Nanobody replacements against an IrrE N-terminal-like domain-containing protein

The target is the IrrE N-terminal-like domain-containing protein from Prokaryotic dsDNA virus sp.: MKQLYHWEIQSIIDSYDLESIYFITDSSRLKGQYIAEDDAIILNPKQTKKEFTLSLLHEICHALDCKKLGVTKYLKKYNQASQIALHNGLDFYNDNKWEIRAEKFAHREYKLLKFNKKEK

The starting nanobody, numbered sequentially along its chain, is: QVQLVESGGGLVQPGGSLRLSCAASGFIFRRAMVNWYRQVPGQGLEWVTSIANDGGTVYADSVKGRFTVSRDNPKSTVSLQMNSLKPEDTGVYYCMAARPFSPGDKHWGQGTQVTVSS

Predicted starting complex, target first:
């Protein structure tokens, strides 16, 4: 089978001390989404195992940053970063520093998971 | 279904004013950033202003001091007050709603024409 089992997803989430986070799947057009107000991660199950794992790790980074700063402060800083990108003629999502940070986190953490899983 | 509808465009003389409105439905409006863009003839899409869910605003340098964006969350509307209009403000004005942390989840209106001409 090509997708992560639910227990594997939960094991990854738990390793980052995010035990209270809501995790749901949705076959929407989005690969993934973090909802700070609800402390929820939504992932599209119609992705390869690699893409799904990267999407999960990306949203985990948002959840960790939100936990550190608190919901109100994190949302304010995220919105400011999007508005700065727009003012500079850039993309409100792809050039948002928090999204760039989450993407780098996902790729770094994915390599660590792949290295650790080679014996399984 | 998500829908954004712009209104309030028209023909106005230089120095005049217009007030555009963007009415939203089908999503949690209070959680969205709303942006105004304009399509200027012969040029690409130009960002005009942004209003965040907390009411924070930012403006393109070309409109700062002349345009004011505001939102009414109970009515799910955003307004753009345009004062001291210039011929270079001519274009089709679009509102766009985007949710935080959502890759490419953009919802666009159909646009409203603004023409500044003597």
């Amino acid at each position: 089978m090509k997708q992560l089992y639910h227990w594997e997803i939960q094991s990854i989430i738990d390793s980052y001390d995010l035990e209270s986070i809501y995790f749901i799947t949705d076959s929407s057009r989005l690969k993934g989404q973090y909802i700070a107000e609800d402390d929820a991660i939504i992932l599209n199950p119609k992705q390869t195992k690699k893409e799904f794992t990267l999407s999960l790790l990306h949203e985990i980074c948002h959840a960790l940053d939100c936990k550190k700063l608190g919901v109100t402060k994190y949302l304010k800083k995220y919105n400011q970063a999007s508005q700065i990108a727009l003012h500079n003629g850039l993309d409100f999502y792809n050039d948002n520093k928090w999204e760039i940070r989450a993407e780098k986190f996902a790729h770094r953490e994915y390599k660590l998971l792949k290295f650790n899983k080679k014996e399984k | 279904q998500v829908q954004l509808v712009e209104s309030g465009g028209g023909l106005v003389q230089p120095g005049g004013s217009l007030r555009l409105s963007c009415a939203a439905s089908g999503f949690i409006f209070r959680r969205a950033m709303v942006n105004w863009y304009r399509q200027v003839p012969g040029q690409g899409l130009e960002w005009v202003t942004s209003i965040a869910n907390d009411g924070g605003t930012v403006y393109a340098d070309s409109v700062k001091g002349r345009f004011t964006v505001s939102r009414d969350n109970p009515k799910s509307t955003v307004s753009l007050q345009m004062n001291s209009l210039k011929p270079e403000d001519t274009g089709v004005y679009y509102c766009m709603a985007a949710r935080p942390f959502s890759p490419g989840d953009k919802h666009w209106g159909q646009g409203t024409q603004v023409t500044v001409s003597s």

All structures and binding changes here are computed predictions, not experimental observations.

1. The binder's Pro100, in CDR3, rests against the target's Tyr78. Does P100F give the target a stronger partner than the starting design? No, a weaker one is predicted. The variant cannot be placed reliably on the target, so its contacts are unknown. Proline restricts the backbone and may help shape this loop in a way phenylalanine cannot.

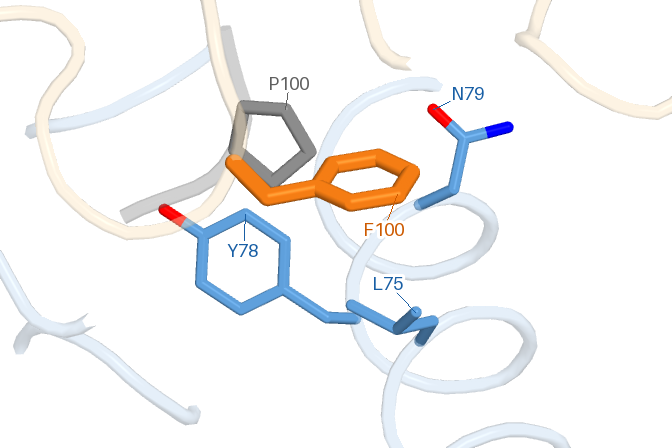
P100F is shown near the target's Leu75, Tyr78 and Asn79, with the old side chain gray, the new one orange and target residues blue. Only one of the repeated predictions is pictured each time, with dashes for its possible hydrogen bonds; the text counts only contacts that most of the models share.

2. Val58, in the binder's CDR2, lies against the target's Gln83 and His87. What is the verdict on V58I? Neutral, as modelled, and the starting design remains the current lead. Isoleucine keeps valine's branched, nonpolar character, which could explain the tie, but the variant's position on the target is too uncertain to say that the contacts survive.

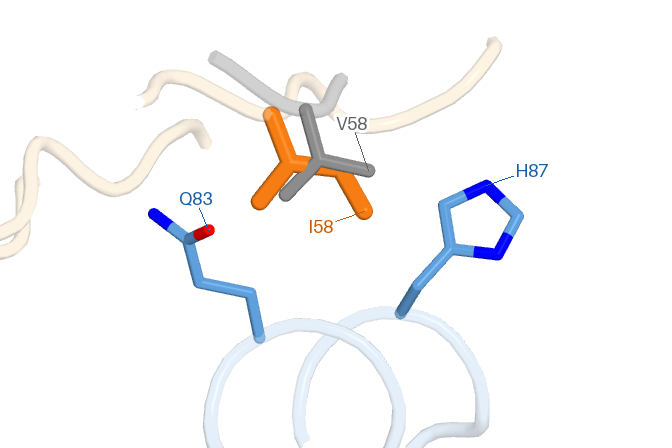
V58I is shown with the target's Gln83 and His87.

3. The binder's Tyr59, also in CDR2, only grazes the target's His87. Does Y59L give better affinity than the current lead has? No, predicted affinity is about equal, and the replacement is not kept. Leucine makes the same faint contact, suggesting that the aromatic ring matters little. Elsewhere, the binder's Arg99 gains a salt bridge to Glu37, Pro100 reaches Leu75 and Ser102 reaches Gln33, while Lys106 loses its salt bridge to Asp91.

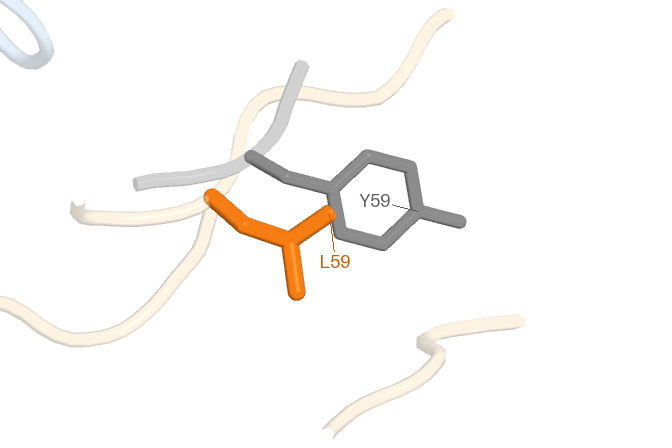
Y59L is shown with no target residue close enough to draw.

4. Does V58F, which puts a ring on the binder where valine meets the target's Gln83 and His87, favour or disfavour binding? It disfavours binding in the prediction, and no dependable arrangement of the complex emerges. Since isoleucine is roughly neutral here, the site may accept a little extra bulk but not a rigid aromatic ring.

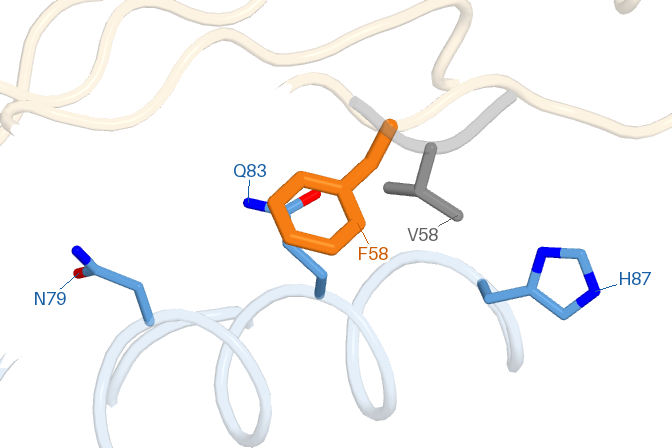
V58F is shown with the target's Asn79, Gln83 and His87.

5. The binder's Gly56, in CDR2, forms a backbone hydrogen bond to the target's Gln83. In CDR3, Phe101 nestles among His62, Tyr74, Leu75 and Tyr78, with a backbone hydrogen bond to Tyr78, and Asp105 forms a salt bridge with Arg29. Is G56D/F101Y/D105S expected to strengthen, weaken or preserve binding? It weakens binding, by this estimate, and leaves the binding geometry unresolved. Serine cannot keep the salt bridge, and tyrosine brings a hydroxyl into a largely nonpolar pocket, but this step cannot assign blame to any one replacement.

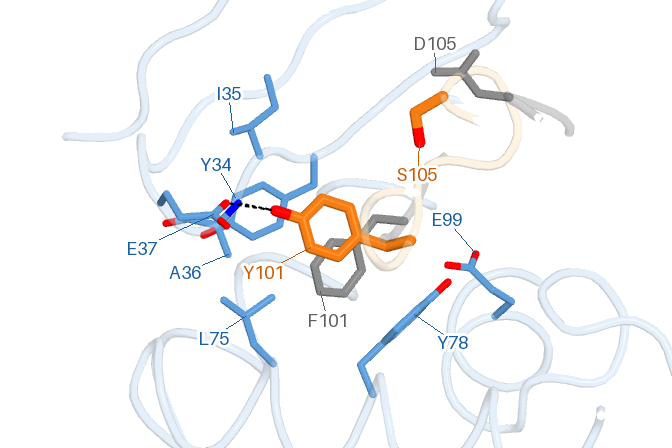
F101Y and D105S are shown with target residues including Tyr34, Glu37, Leu75 and Tyr78.

6. F101W alters only the binder residue lodged among the target's His62, Tyr74, Leu75 and Tyr78. Is this variant predicted to be the better binder? No, it is predicted to be worse, and it finds no convincing fit. The pocket may be too small for tryptophan's fused rings, even though their hydrophobic character should suit it.

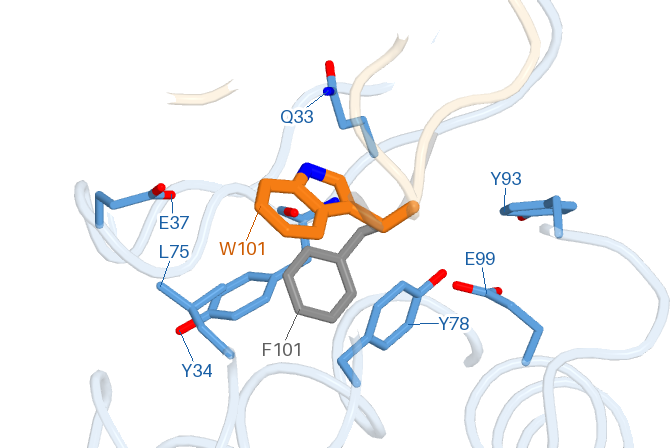
F101W is shown with target residues including Tyr34, Leu75, Tyr78 and Tyr93.

7. The binder's Val58 contacts the target's Gln83 and His87, and its Pro100 contacts Tyr78. Does V58P/P100R give the target a stronger partner than the current lead? No, the computed result is a weaker one, with no trustworthy placement. Proline at 58 removes a backbone hydrogen-bond donor, while arginine at 100 loosens the loop and adds charge. Either could be costly, and their effects cannot be separated.

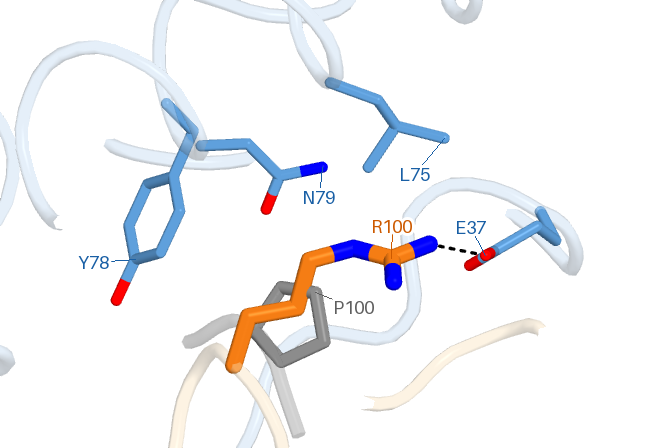
P100R is shown with the target's Glu37, Leu75, Tyr78 and Asn79.

8. Asn53, in the binder's CDR2, hydrogen-bonds to the target's Asn79. What is the verdict on N53R? Detrimental, according to the prediction, and how the variant sits is unclear. Arginine can donate hydrogen bonds too, but its much longer side chain may overshoot a partner that the short amide reaches neatly.

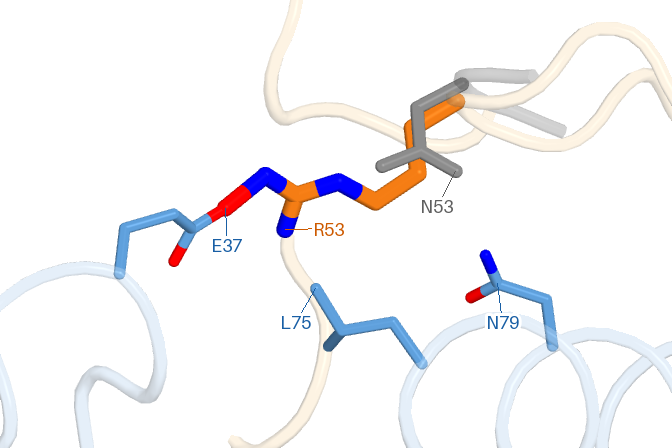
N53R is shown with the target's Glu37, Leu75 and Asn79.

9. Pro103, in the binder's CDR3, leans on the target's Tyr93. Does P103R give better affinity than the current lead has? Yes, predicted affinity is far better, and this variant becomes the current lead. Arg103 keeps the contact with Tyr93, and the binder's Phe101 now also reaches Tyr34. Arginine's long chain and flat, charged tip suit an aromatic neighbour, and removing proline may let the loop settle more closely, though the contacts alone hardly explain so large a gain.

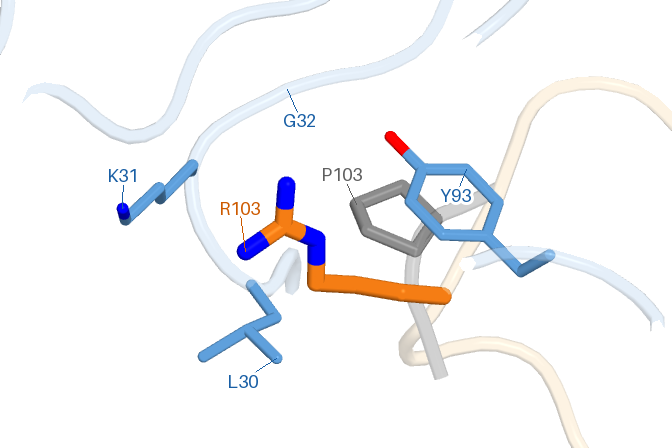
P103R is shown with the target's Leu30, Lys31, Gly32 and Tyr93.

10. The binder's Asn35, in CDR1, just brushes the target's Leu86. Does N35D favour or disfavour binding? It strongly disfavours binding, as modelled, and the complex no longer has a well-defined arrangement. Aspartate is almost the same size as asparagine, so charge is the likely problem: a carboxylate sheltered beside a leucine would give up water without gaining a partner.

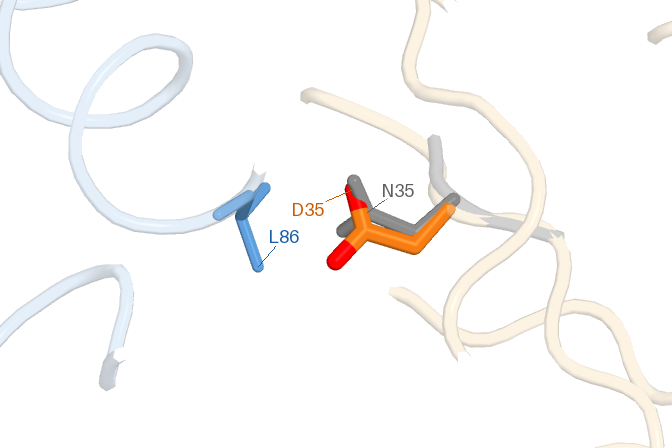
N35D, laid onto the earlier design's pose, is shown with the target's Leu86.

11. In the current lead, the binder's CDR1 residue Met33 touches the target's Ser82, Leu86 and Phe92. Is M33W expected to strengthen, weaken or preserve binding? It weakens binding greatly, by this estimate, and yields no credible docked structure. Methionine can bend to fit between these residues, whereas a broad, rigid indole probably crowds them.

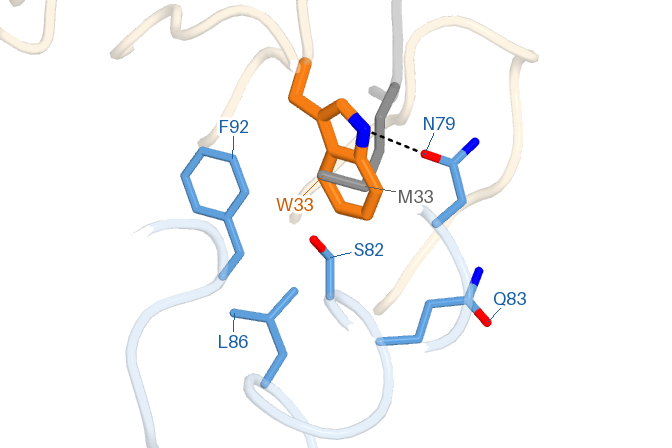
M33W is shown with the target's Asn79, Ser82, Gln83, Leu86 and Phe92.

12. Ala98, in the binder's CDR3, sets its methyl group against the target's Phe92. Is the A98F variant predicted to be the better binder? Yes, it is predicted to be better and takes over as the current lead. Phe98 still meets Phe92, and the binder's Met33 gains contacts with Asn79 and Gln83. The ring probably fills space that alanine leaves empty and covers more of its aromatic partner.

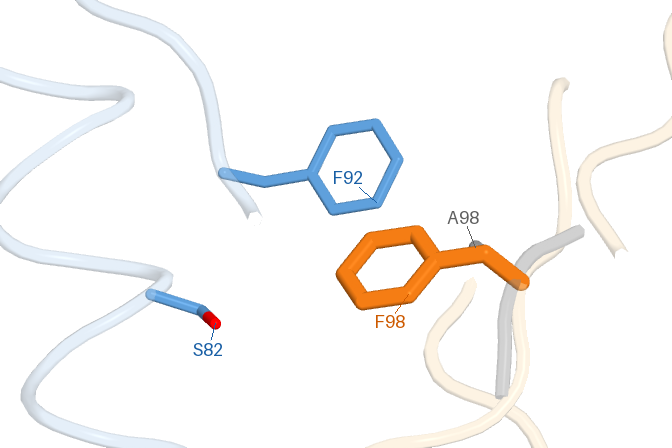
A98F is shown with the target's Ser82 and Phe92.

13. The binder's Phe101 now contacts the target's Tyr34, Ala36, His62, Tyr74, Leu75 and Tyr78, while Gly104 in the same loop skims Leu30. Does F101L/G104E give the target a stronger partner than the current lead? Yes, a stronger one is predicted, and both replacements carry forward. Leu101 gives up Ala36 and Leu75 but keeps the other contacts and the backbone hydrogen bond to Tyr78. Glu104 lies along Arg29 and Leu30 and hydrogen-bonds to the backbone of Leu30. Leucine may fit comfortably while glutamate adds an anchor beside a basic loop, but neither is tested alone.

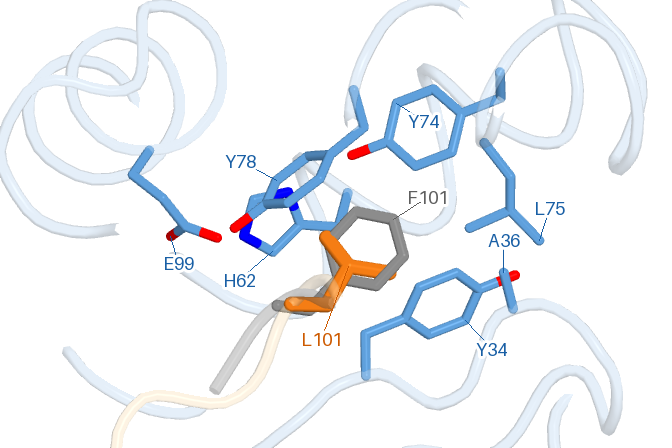
F101L is shown with target residues including Tyr34, His62, Tyr74 and Tyr78.

14. The binder's Tyr59 is in marginal contact with the target's His87, Phe98 sits against Phe92, and Ser102 in CDR3 touches Gln33. What is the verdict on Y59E/F98M/S102G? Highly detrimental in the prediction, so the current lead stands. Glu59 stays at the fringe of His87, Met98 still meets Phe92, and Gly102 only grazes Gln33 and Tyr93. Losing the ring at 98, loosening the loop at 102 and adding charge at 59 could each contribute, in unknown shares.

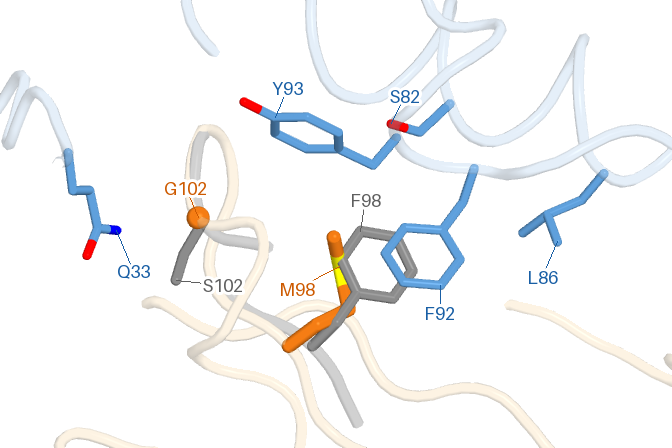
S102G and F98M are shown with the target's Gln33, Ser82, Leu86, Phe92 and Tyr93.

15. Ala52, in the binder's CDR2, sits against the target's Asn79. Does A52L give better affinity than the current lead has? No, predicted affinity is far poorer, and the variant cannot be positioned with any assurance. The target's helix probably passes so close here that a methyl group fits and a leucine does not.

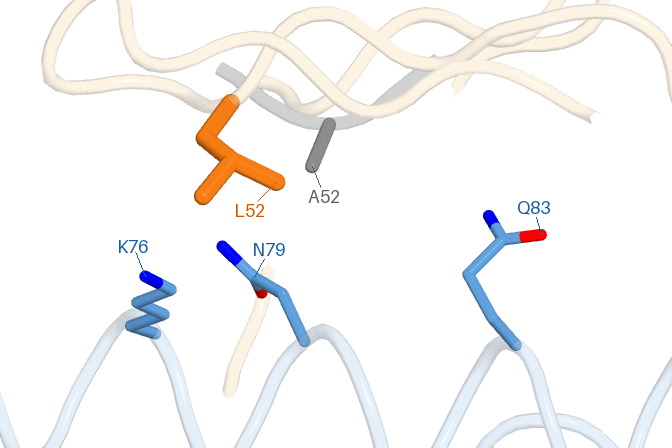
A52L is shown with the target's Lys76, Asn79 and Gln83.

16. In the binder's CDR2, Asp54 lightly touches the target's Lys76, and Gly56 makes its backbone hydrogen bond to Gln83. Does D54E/G56D favour or disfavour binding? It is predicted to do neither, and the pair is not adopted. Glu54 hydrogen-bonds to Asn79, while Asp56 keeps the backbone bond and adds a salt bridge to Lys76. Exposed polar contacts compete with water, which may be why these bring no net gain, although opposing effects of the two replacements are also possible.

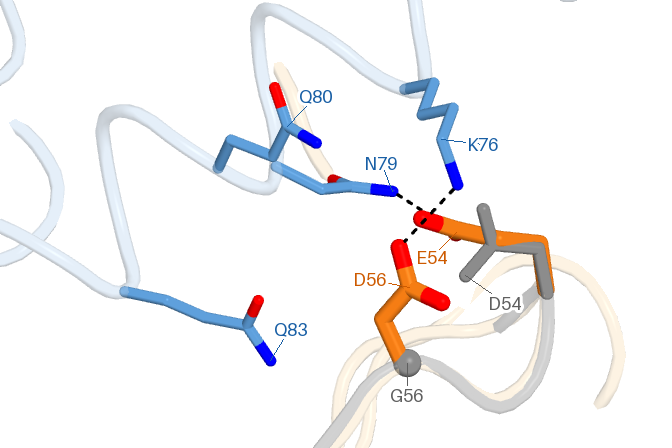
G56D and D54E are shown with the target's Lys76, Asn79, Gln80 and Gln83.

17. The binder's Met33 now lies against the target's Asn79, Ser82 and Gln83. Is M33L expected to strengthen, weaken or preserve binding? It preserves binding, by this estimate, and the current lead keeps methionine. Leu33 retains Asn79 and Gln83 but not Ser82. The binder's Arg31 gains a salt bridge to Glu37, and Ala52 loses touch with Asn79. Together with the tryptophan result, this suggests room for a medium-sized nonpolar side chain and little more.

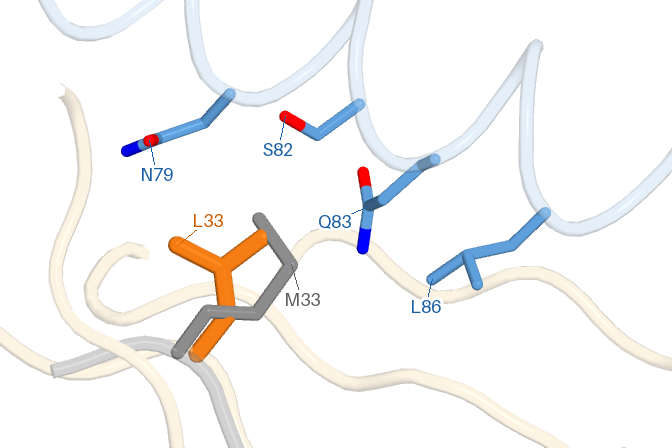
M33L is shown with the target's Asn79, Ser82, Gln83 and Leu86.

18. The binder's Gly56 bonds through its backbone to the target's Gln83, which its neighbour Thr57 merely brushes. Arg99, in CDR3, has faint contacts with Gln33, Ile35 and Glu37. Is the G56D/T57D/R99Y variant predicted to be the better binder? Yes, it is predicted to be better and becomes the current lead. Asp56 keeps the backbone bond and forms a salt bridge with Lys76, Asp57 stays marginal, Tyr99 makes no lasting target contact, and the binder's Pro100 gains Leu75. The same salt bridge comes without improvement in step 16, so it cannot simply take the credit. A more negative CDR2 or a subtly reshaped CDR3 may contribute.

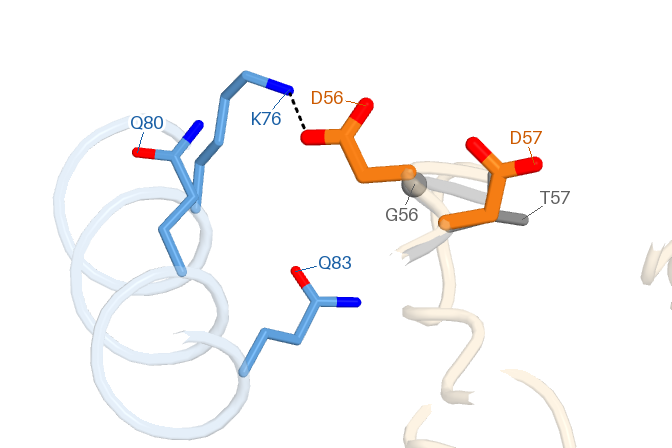
G56D and T57D are shown with the target's Lys76, Gln80 and Gln83.

19. Ala32, in the binder's CDR1, has no consistent contact with the target. Does A32V give the target a stronger partner than the current lead? No, an equivalent one is predicted, and alanine stays. Val32 does not engage the target either, which probably explains the tie. The binder's Pro100 loses its contact with Leu75 at no apparent cost.

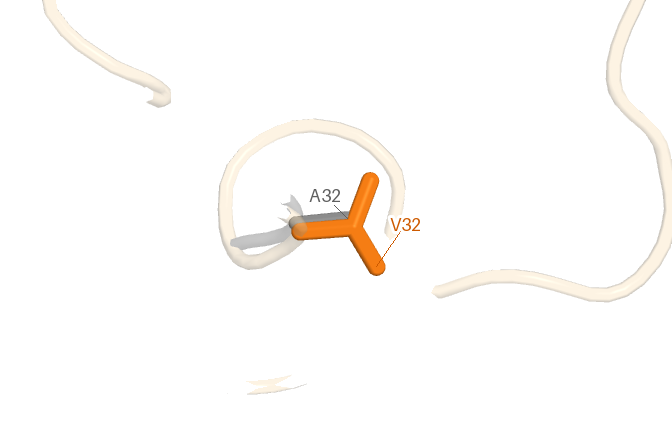
A32V is shown with no target residue near enough to draw.

The best design overall comes from step 18 and carries G56D/T57D/A98F/R99Y/F101L/P103R/G104E. It is predicted to bind far better than the starting nanobody, with a confidently modelled interface.

Its sequence is: QVQLVESGGGLVQPGGSLRLSCAASGFIFRRAMVNWYRQVPGQGLEWVTSIANDGDDVYADSVKGRFTVSRDNPKSTVSLQMNSLKPEDTGVYYCMAFYPLSREDKHWGQGTQVTVSS

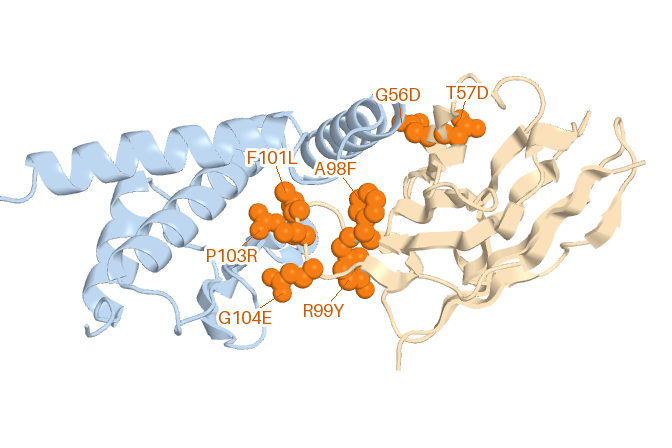
The final complex is shown with the target pale blue, the binder pale orange and side chains that differ from the start as orange spheres.

The predictions favour a binder whose CDR3 covers the target's aromatic residues. The clearest single gains are arginine at binder position 103, against Tyr93, and phenylalanine at 98, which joins Met96 and Lys106 around Phe92. Position 101 suits leucine or phenylalanine in the pocket formed by the target's Tyr34, His62, Tyr74 and Tyr78, with proline retained at 100. Acidic residues at 104 and 105 complement the target's Arg29 and Leu30 loop, although Glu104 is only assessed together with Leu101.

Along the target's helix from Lys76 to His87, the predictions favour modest side chains on the binder: methionine or leucine at 33, alanine at 52, asparagine at 53 and valine or possibly isoleucine at 58. Framework residue Trp47 covers Leu86 and His87, while Ser50 and Asp61 hydrogen-bond to Gln83 and His87, respectively. The binder's Asp54 and Asp56 pair with Lys76, and its Arg31 with Asp38, though an added salt bridge does not guarantee a predicted gain.

The predictions argue against tryptophan at binder positions 33 or 101, leucine at 52, arginine at 53, phenylalanine at 58 or 100, and a negative charge at 35. Added bulk appears to pay beside the target's Phe92 and Tyr93, while the helix seems to leave little room for it.